# Mutating a minibinder against a Methanoculleus ATP10 protein

A tryptophan on a loop of the target marks one edge of this binding site. Beside it lies a patch of methionine, isoleucine and proline side chains, bordered by charged residues. The target is the ATP10 protein of an unclassified Methanoculleus, possibly just one domain of it, and the binder has 80 residues.

Target sequence: MEGIRFPAITASSLESTDVTLPDAVRGKVALIVIAFERAAQRQIDSWVEPFEAKFKNNPGVVVYEVPMIDSGVWRMMRGMIDAGMRAGIPERRHVFVMTYYESSGPYREALGMDDRSRAYLFLLDREGTIRWSASGYASPEQSRALIETASSLLAPVAASP

Starting binder: DDDDDDDEDEDEVEFKVFPYAKEVKALLKFLSKHFPPDITMDALEDFLEEAKEETKSKRAKRAVDELLFLIEFRKRYQRR

Here is the predicted structure of the unmutated complex.
């Protein structure tokens, strides 16, 4: 998974604007979180809470969350569903939440997301290349490794041909 | 009418646009009249949990689980 450019994915954010990853995060170190089921939410917490505690005041680091609702049932009601999501999520986060209402199959295949009960996490460098990935719950060691990797990607590139 | 459990892919040759069970259609119709902002997320969650337990349709259960997932997603931002 590492070394692959994150596949282009477009969805409407909770600000009601289309966002396309990875282009929207170019120039930043980005943690992309993808999940399909309620079981993943505590898994997301295990990764995102320590990550955001470290980086929430760093404008060079962003977290995007892409809940995937791929049954097709809710596509025609996404405006009302997104309005309900906006009501409970702070405005500063709205641009970073991109519910995806279309078929997830191409992304599940491209990113190796074979277990819908797991959260999937991809850390992108400033060019949108996946430099680290995981799924499921974070161990303390994995959480530290994520944070250290993100910190290293923020540093100016040392001269290396 | 319980013989309308339509998770078994009823053959509707002309209508492949809506491959959803009758229960999912009823749920969508109910939700289109009552979905936020007119109803709290807690009330919607309770309704959805009951609907999931009462439906026989796998597709309807999946659709309910998708909404419950989004409700839980929202609740993460309300926990501090």
């Amino acid at each position: 998974m590492e070394g692959i450019r994150f596949p282009a994915i477009t969805a409407s954010s909770l600000e009601s604007t289309d966002v396309t990853l990875p282009d929207a995060v170019r120039g930043k170190v980005a943690l992309i979180v993808i999940a399909f089921e309620r079981a993943a939410q505590r898994q997301i917490d295990s990764w995102v809470e320590p990550f955001e505690a470290k980086f929430k005041n760093n404008p060079g680091v962003v977290v995007y969350e892409v809940p995937m609702i791929d049954s097709g049932v809710w596509r025609m009601m996404r405006g009302m569903i997104d309005a309900g999501m906006r009501a409970g999520i702070p405005e500063r986060r709205h641009v970073f939440v991109m519910t995806y209402y279309e078929s997830s199959g191409p992304y599940r295949e491209a990113l190796g997301m074979d277990d819908r009960s797991r959260a999937y996490l991809f850390l992108l460098d400033r060019e949108g290349t996946i430099r680290w990935s995981a799924s499921g719950y974070a161990s303390p060691e994995q959480s530290r490794a994520l944070i250290e990797t993100a910190s290293s990607l923020l540093a100016p590139v040392a001269a290396s041909p | 009418d319980d013989d309308d459990d339509d998770d078994e892919d009823e053959d509707e040759v002309e209508f492949k646009v809506f491959p959803y069970a009758k229960e999912v259609k009823a749920l969508l119709k109910f939700l289109s009249k009552h979905f936020p902002p007119d109803i709290t997320m807690d009330a919607l969650e309770d309704f959805l949990e009951e609907a999931k337990e009462e439906t026989k349709s796998k597709r309807a259960k999946r659709a309910v689980d998708e909404l419950l997932f989004l409700i839980e997603f929202r609740k993460r931002y309300q926990r501090r």

All structures and binding changes here are computed predictions, not laboratory observations.

The binder lays its last helix, roughly residues 62 to 79, across the site, from the target's Trp74 past Met85 to Asp45. Each step mutates the reference, meaning the best design so far. Mutations always refer to the binder.

## Step 1: S32A/I39T

The binder's Ser32 grazes the target's Met77 and Met80, while its Ile39 has no lasting contact. The pair is predicted to improve binding and enters the reference.

Neither new residue holds a steady contact, though the binder's Met41 now rests on the target's Gly84. Alanine favors helices and may steady this one, but the contacts do not explain the gain.

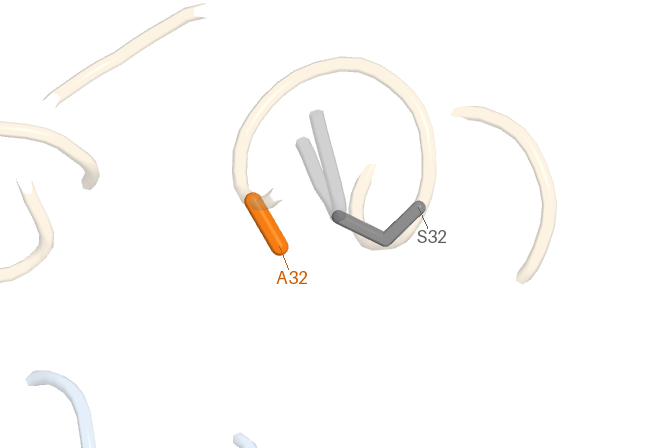
S32A, with no target residue near enough to draw; close-ups show old side chains in gray, new ones in orange and target residues in blue. The close-ups each come from a single predicted structure, whose polar contacts are dashed; the text goes by what most predictions agree on, which may be fewer bonds.

## Step 2: F69K/F73Y

Phe69 of the binder covers target residues 35 to 38, Gln41, Pro67 and Ile69. Its Phe73 sits among the target's Gln41, Glu65, Pro67, Met85, Ile89 and Val97. This variant is predicted to bind far more weakly and is dropped.

No reliable pose emerges. A charge at 69 or a hydroxyl at 73 could be costly to bury against these partly nonpolar surfaces.

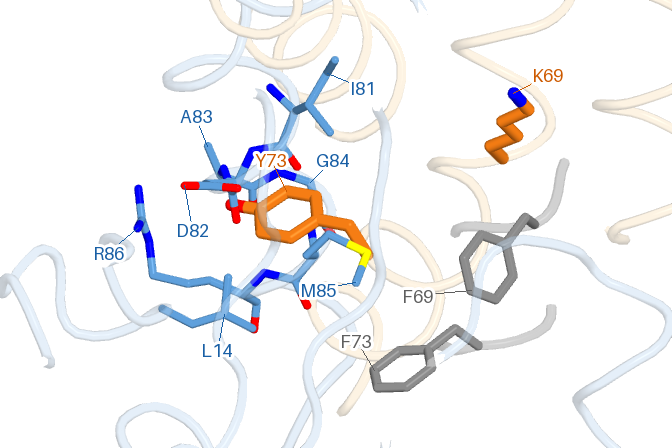
F69K/F73Y, with target residues including Ile81, Gly84 and Met85.

## Step 3: L70V/F73I

The binder's Leu70 touches the target's Pro67, Ile69, Met85 and Thr99, next to the pocket holding the Phe73 ring. The mutations are expected to hurt badly, so the reference stands.

The binder's placement becomes uncertain. Both replacements are hydrophobic, but they are smaller and beta-branched, so they may underfill the patch and suit the helix less well.

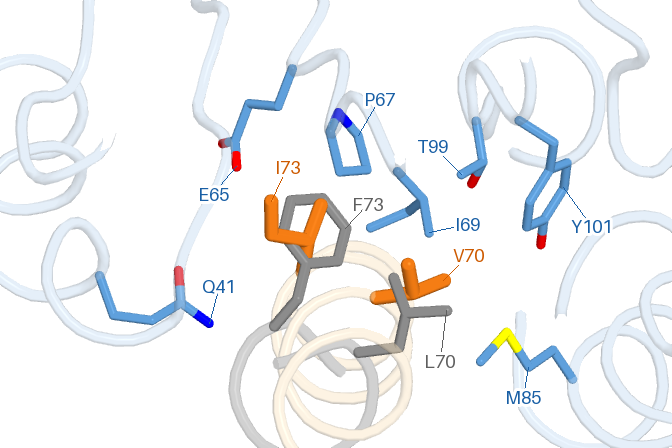
L70V/F73I, with the target's Pro67, Ile69, Met85 and Thr99.

## Step 4: Y77L/R80Q

Tyr77 of the binder hydrogen-bonds to the target's Glu65 and lies against Ile89, Pro90 and Arg93. The binder's Arg80 has no stable partner. With both changed, the design is predicted to bind more tightly and becomes the reference.

Leu77 keeps only the contact with the target's Ile89, while Gln80 hydrogen-bonds to the target's Arg93 and the backbone of Arg92. Removing a positive charge near those arginines plausibly helps, though the two mutations cannot be separated.

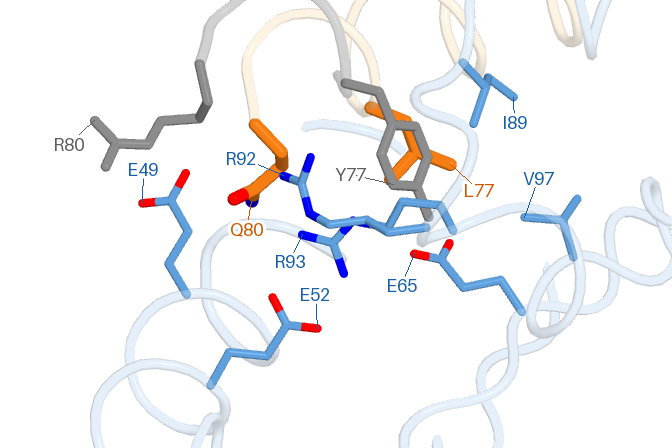
Y77L/R80Q, with the target's Glu65, Ile89, Arg92 and Arg93.

## Step 5: P36V/E66D/F69N

The binder's Pro36 makes no steady contact. Its Glu66 touches the target's Ile69 and Trp74 and hydrogen-bonds to Ser71 and the Asp70 backbone, and its Phe69 covers the surface around the target's Phe36. Together the mutations are predicted to strengthen binding, and all are carried forward.

Asn69 hydrogen-bonds to the target's Gln41 and the backbone of Ala35, Phe36 and Met68. A small amide may satisfy polar groups that the ring could only cover. Asp66 preserves the glutamate's hydrogen bonds, and Val36 has no target partner. Their separate contributions are unknown.

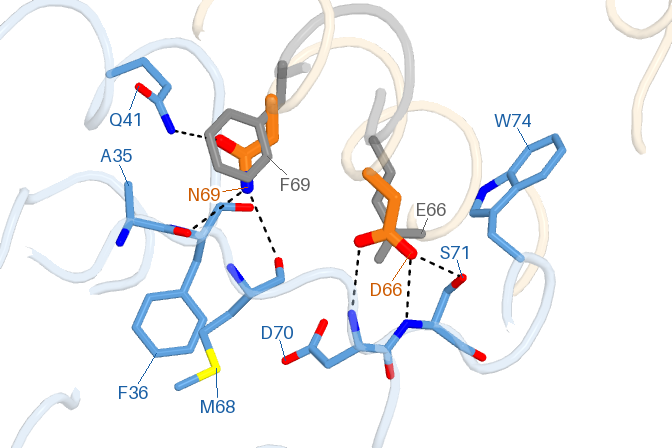
E66D/F69N, with the target's Ala35, Phe36, Gln41, Met68, Asp70 and Ser71.

## Step 6: K25E/R62K/L67Y

On the binder, Lys25 brushes the target's Met80, Arg62 forms a salt bridge with the target's Asp70 beside Arg116, and Leu67 leans on the target's Trp74. Binding is predicted to weaken sharply, and the variant is set aside.

There is no trustworthy pose to inspect. Lysine keeps the charge but lacks arginine's reach, and tyrosine may crowd the tryptophan.

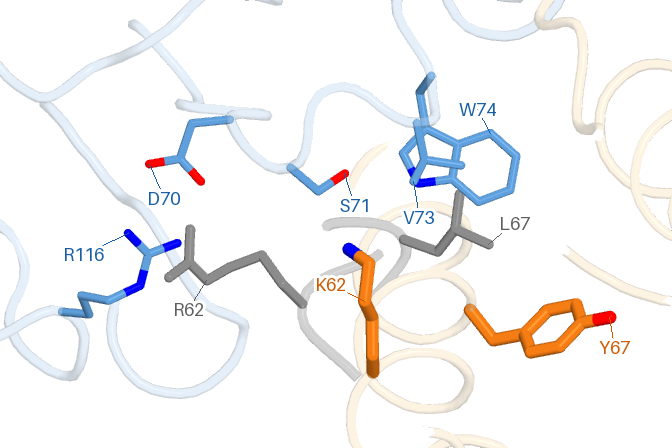
R62K/L67Y, with the target's Asp70, Trp74 and Arg116.

## Step 7: E49Y/R62Q/L70M

The binder's Glu49 and Arg62 pair with the target's Arg38 and Asp70, respectively. Its Leu70 now nestles against the target's Ile69, Ile81 and Met85. The combination is predicted to impair binding severely and is not kept.

The complex cannot be modelled with confidence. Neither salt bridge is possible with neutral replacements, which could explain the result even if methionine fits.

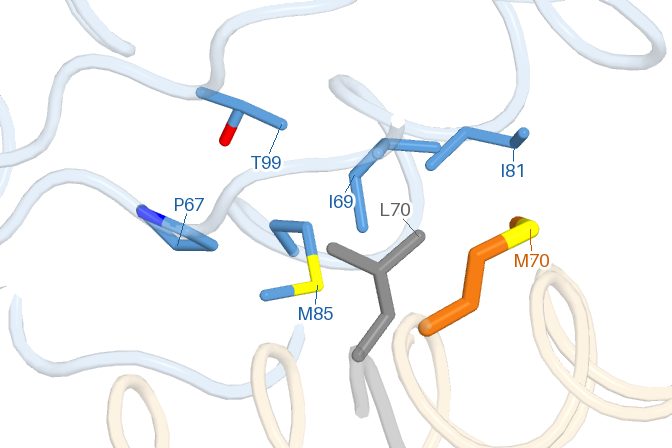
L70M, with the target's Pro67, Ile69, Ile81, Met85 and Thr99.

## Step 8: L28I/E45Y/F73K

Leu28 of the binder contacts the target's Trp74, Met80 and Ile81. Its Glu45 skims the target's Arg38 and Arg42, and its Phe73 fills the pocket by Met85. Much weaker binding is predicted, leaving the reference unchanged.

No convincing arrangement is found. Lysine in a largely nonpolar pocket is the likeliest cause, although the other mutations may contribute.

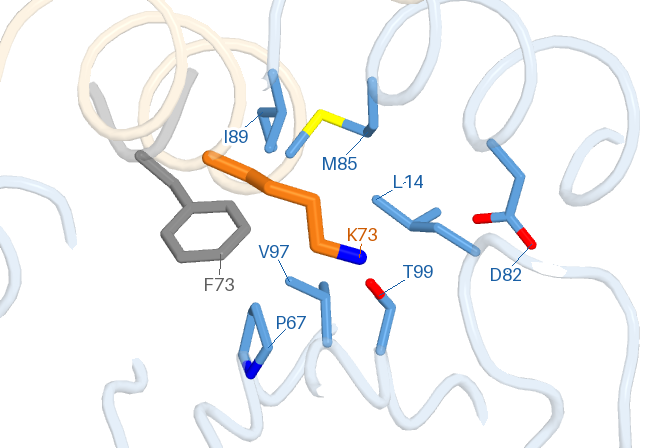
F73K, with the target's Pro67, Met85, Ile89 and Val97.

## Step 9: K29V/E49D

The binder's Lys29 lies against the target's Met80, and its Glu49 both packs against and pairs with the target's Arg38. These shorter side chains are expected to hurt, and neither is retained.

Asp49 keeps the salt bridge without the packing, and Val29 no longer reaches the target. The binder's Leu28 also loses the target's Met80 and Ile81, suggesting that its helix sits less snugly.

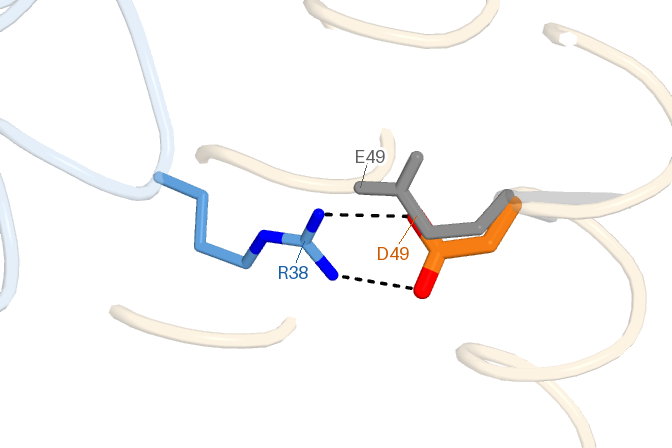
E49D, with the target's Arg38.

## Step 10: E49M/Q78M

Binder residue Glu49 is paired with the target's Arg38, while binder residue Gln78 only grazes the target's Gly88. The double methionine variant is predicted to bind much more weakly and is discarded.

Met49 has no steady contact, and Met78 just brushes the target's Arg38. Binder contacts with the target's Trp74, Ala83 and Gly84 also lapse. Losing the salt bridge may let the binder shift.

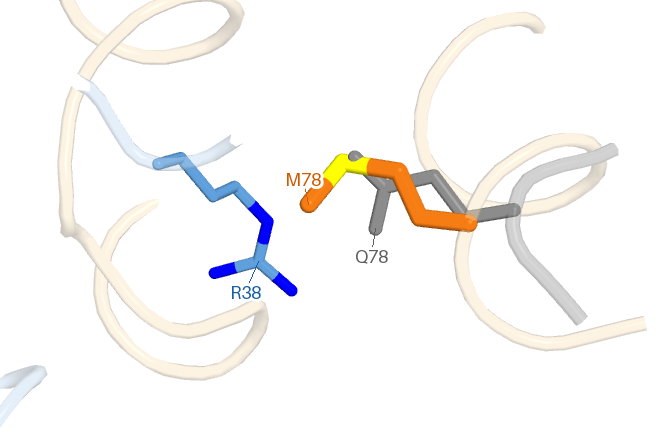
Q78M, with the target's Arg38.

## Step 11: L70F/R76V/L77Q

The binder's Leu70 and Leu77 rest on the target's Met85 and Ile89, respectively. Its Arg76 forms salt bridges with the target's Asp45 and Glu65 and hydrogen-bonds to Gln41. This set is predicted to weaken binding greatly, so the reference stays.

The modelled pose is unreliable. Valine cannot supply arginine's polar interactions, phenylalanine may overfill its space, and glutamine offers less nonpolar surface.

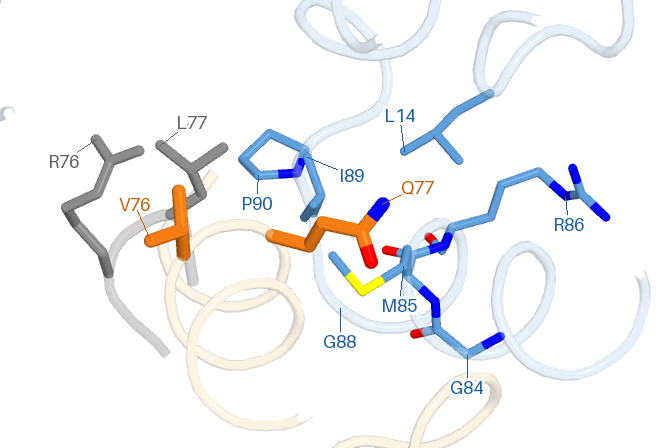
R76V/L77Q, with target residues including Met85, Gly88 and Ile89.

## Step 12: F73H/R74T/L77F

Phe73 and Leu77 of the binder both touch the target's Ile89. Its Arg74 runs along the target's Met85 and Gly88 and hydrogen-bonds to the Gly84 backbone. The changes are expected to hurt substantially and go no further.

No dependable pose results. Histidine is probably too polar for the pocket, and threonine too short to reach that backbone.

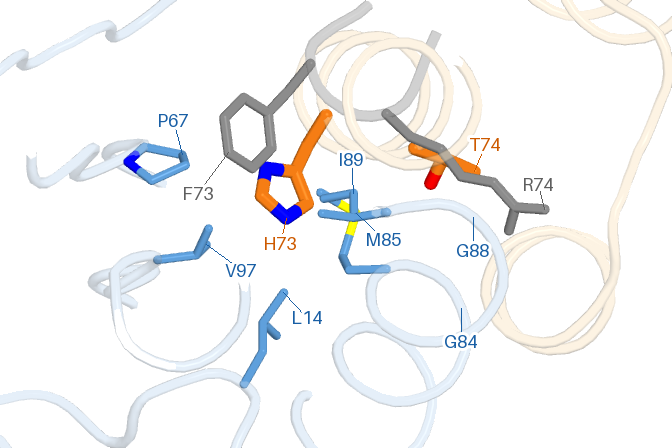
F73H/R74T, with the target's Pro67, Gly84, Met85, Gly88 and Ile89.

## Step 13: D7E/D65E

The binder's Asp7 has no lasting contact, and its Asp65 sits near a like charge, the target's Glu37. Predicted binding is essentially unchanged, and the reference is retained.

Glu7 remains unengaged. Glu65 of the binder packs against the target's Glu37 and hydrogen-bonds to the Arg38 backbone, but the persisting repulsion may offset these additions.

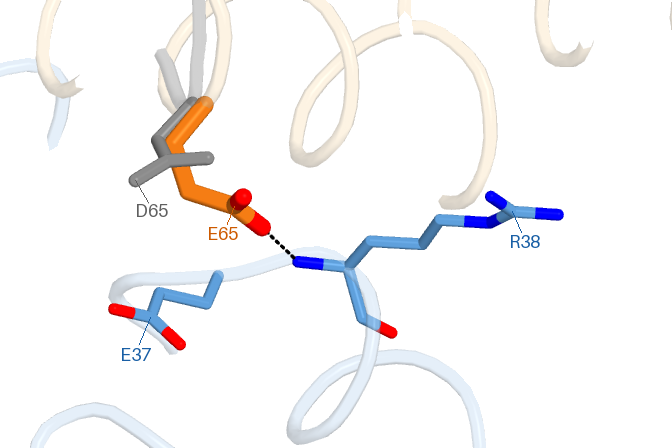
D65E, with the target's Glu37 and Arg38.

## Step 14: D5G/D7E

Asp5 and Asp7 belong to the binder's acidic N-terminus, and neither engages the target. The pair is predicted to make little difference and is not adopted.

The replacements find no partners either, consistent with this segment lying outside the interface.

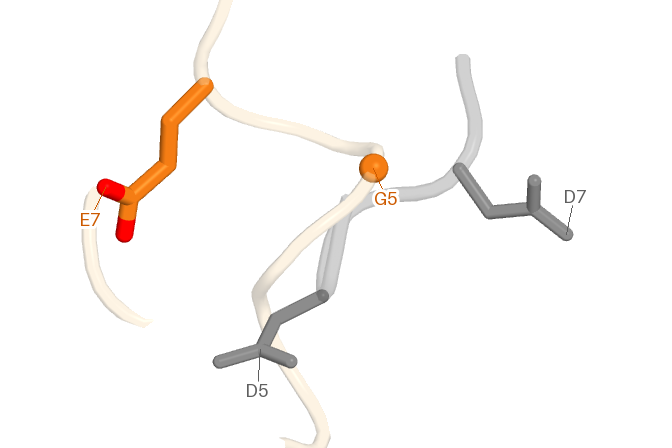
D5G/D7E, with no target residue near enough to draw.

## Step 15: R62L/F73H/R76L

The binder's Arg62 pairs with the target's Asp70, and its Arg76 with the target's Asp45 and Glu65. Between them, its Phe73 occupies the pocket. A large loss of binding is predicted, and the reference holds.

The binder has no well-defined placement. Removing charges at both ends of the helix while making the pocket residue more polar offers several possible causes.

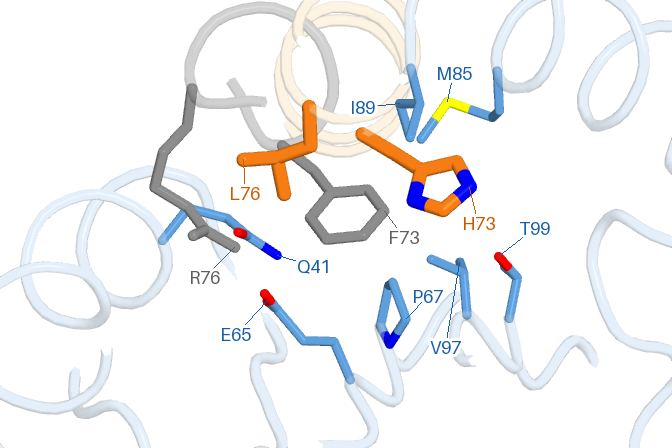
F73H/R76L, with the target's Gln41, Glu65, Pro67, Met85 and Ile89.

## The resulting design

The best design comes from step 5 and carries S32A/P36V/I39T/E66D/F69N/Y77L/R80Q. It is predicted to bind far more tightly than the starting binder, with a confidently modelled interface.

Final binder: DDDDDDDEDEDEVEFKVFPYAKEVKALLKFLAKHFVPDTTMDALEDFLEEAKEETKSKRAKRAVDDLLNLIEFRKRLQRQ

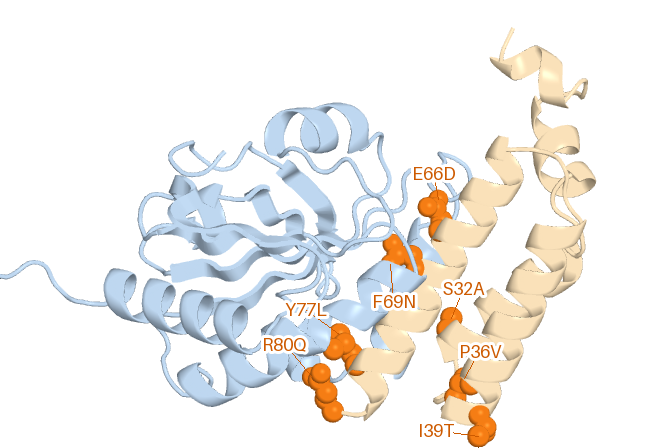
The final complex, with the target in pale blue, the binder in pale orange and side chains that differ from the start as orange spheres.

## What this target wants

The predictions favor a helix with a hydrophobic center: binder Leu70 and Phe73 against the target's patch around Met85, with binder Leu28 and Leu67 on the target's Trp74. Every variant altering binder position 70 or 73 fares much worse, though each also carries other mutations.

Around that center, they favor binder Arg62 facing the target's Asp70, Arg76 facing its Asp45 and Glu65, and Glu49 facing its Arg38. Hydrogen bonds come from binder Asp66, Asn69 and Arg74 to the target's backbone, and from Gln80 to the target's Arg93. Leucine at binder position 77 suffices to cover the target's Ile89.

The changes to avoid, on these predictions, are polar or resized side chains at binder positions 70 and 73, neutral replacements for the salt-bridging residues, and probably a shorter side chain at 29 or 49. Small changes to the binder's N-terminus are expected to matter little.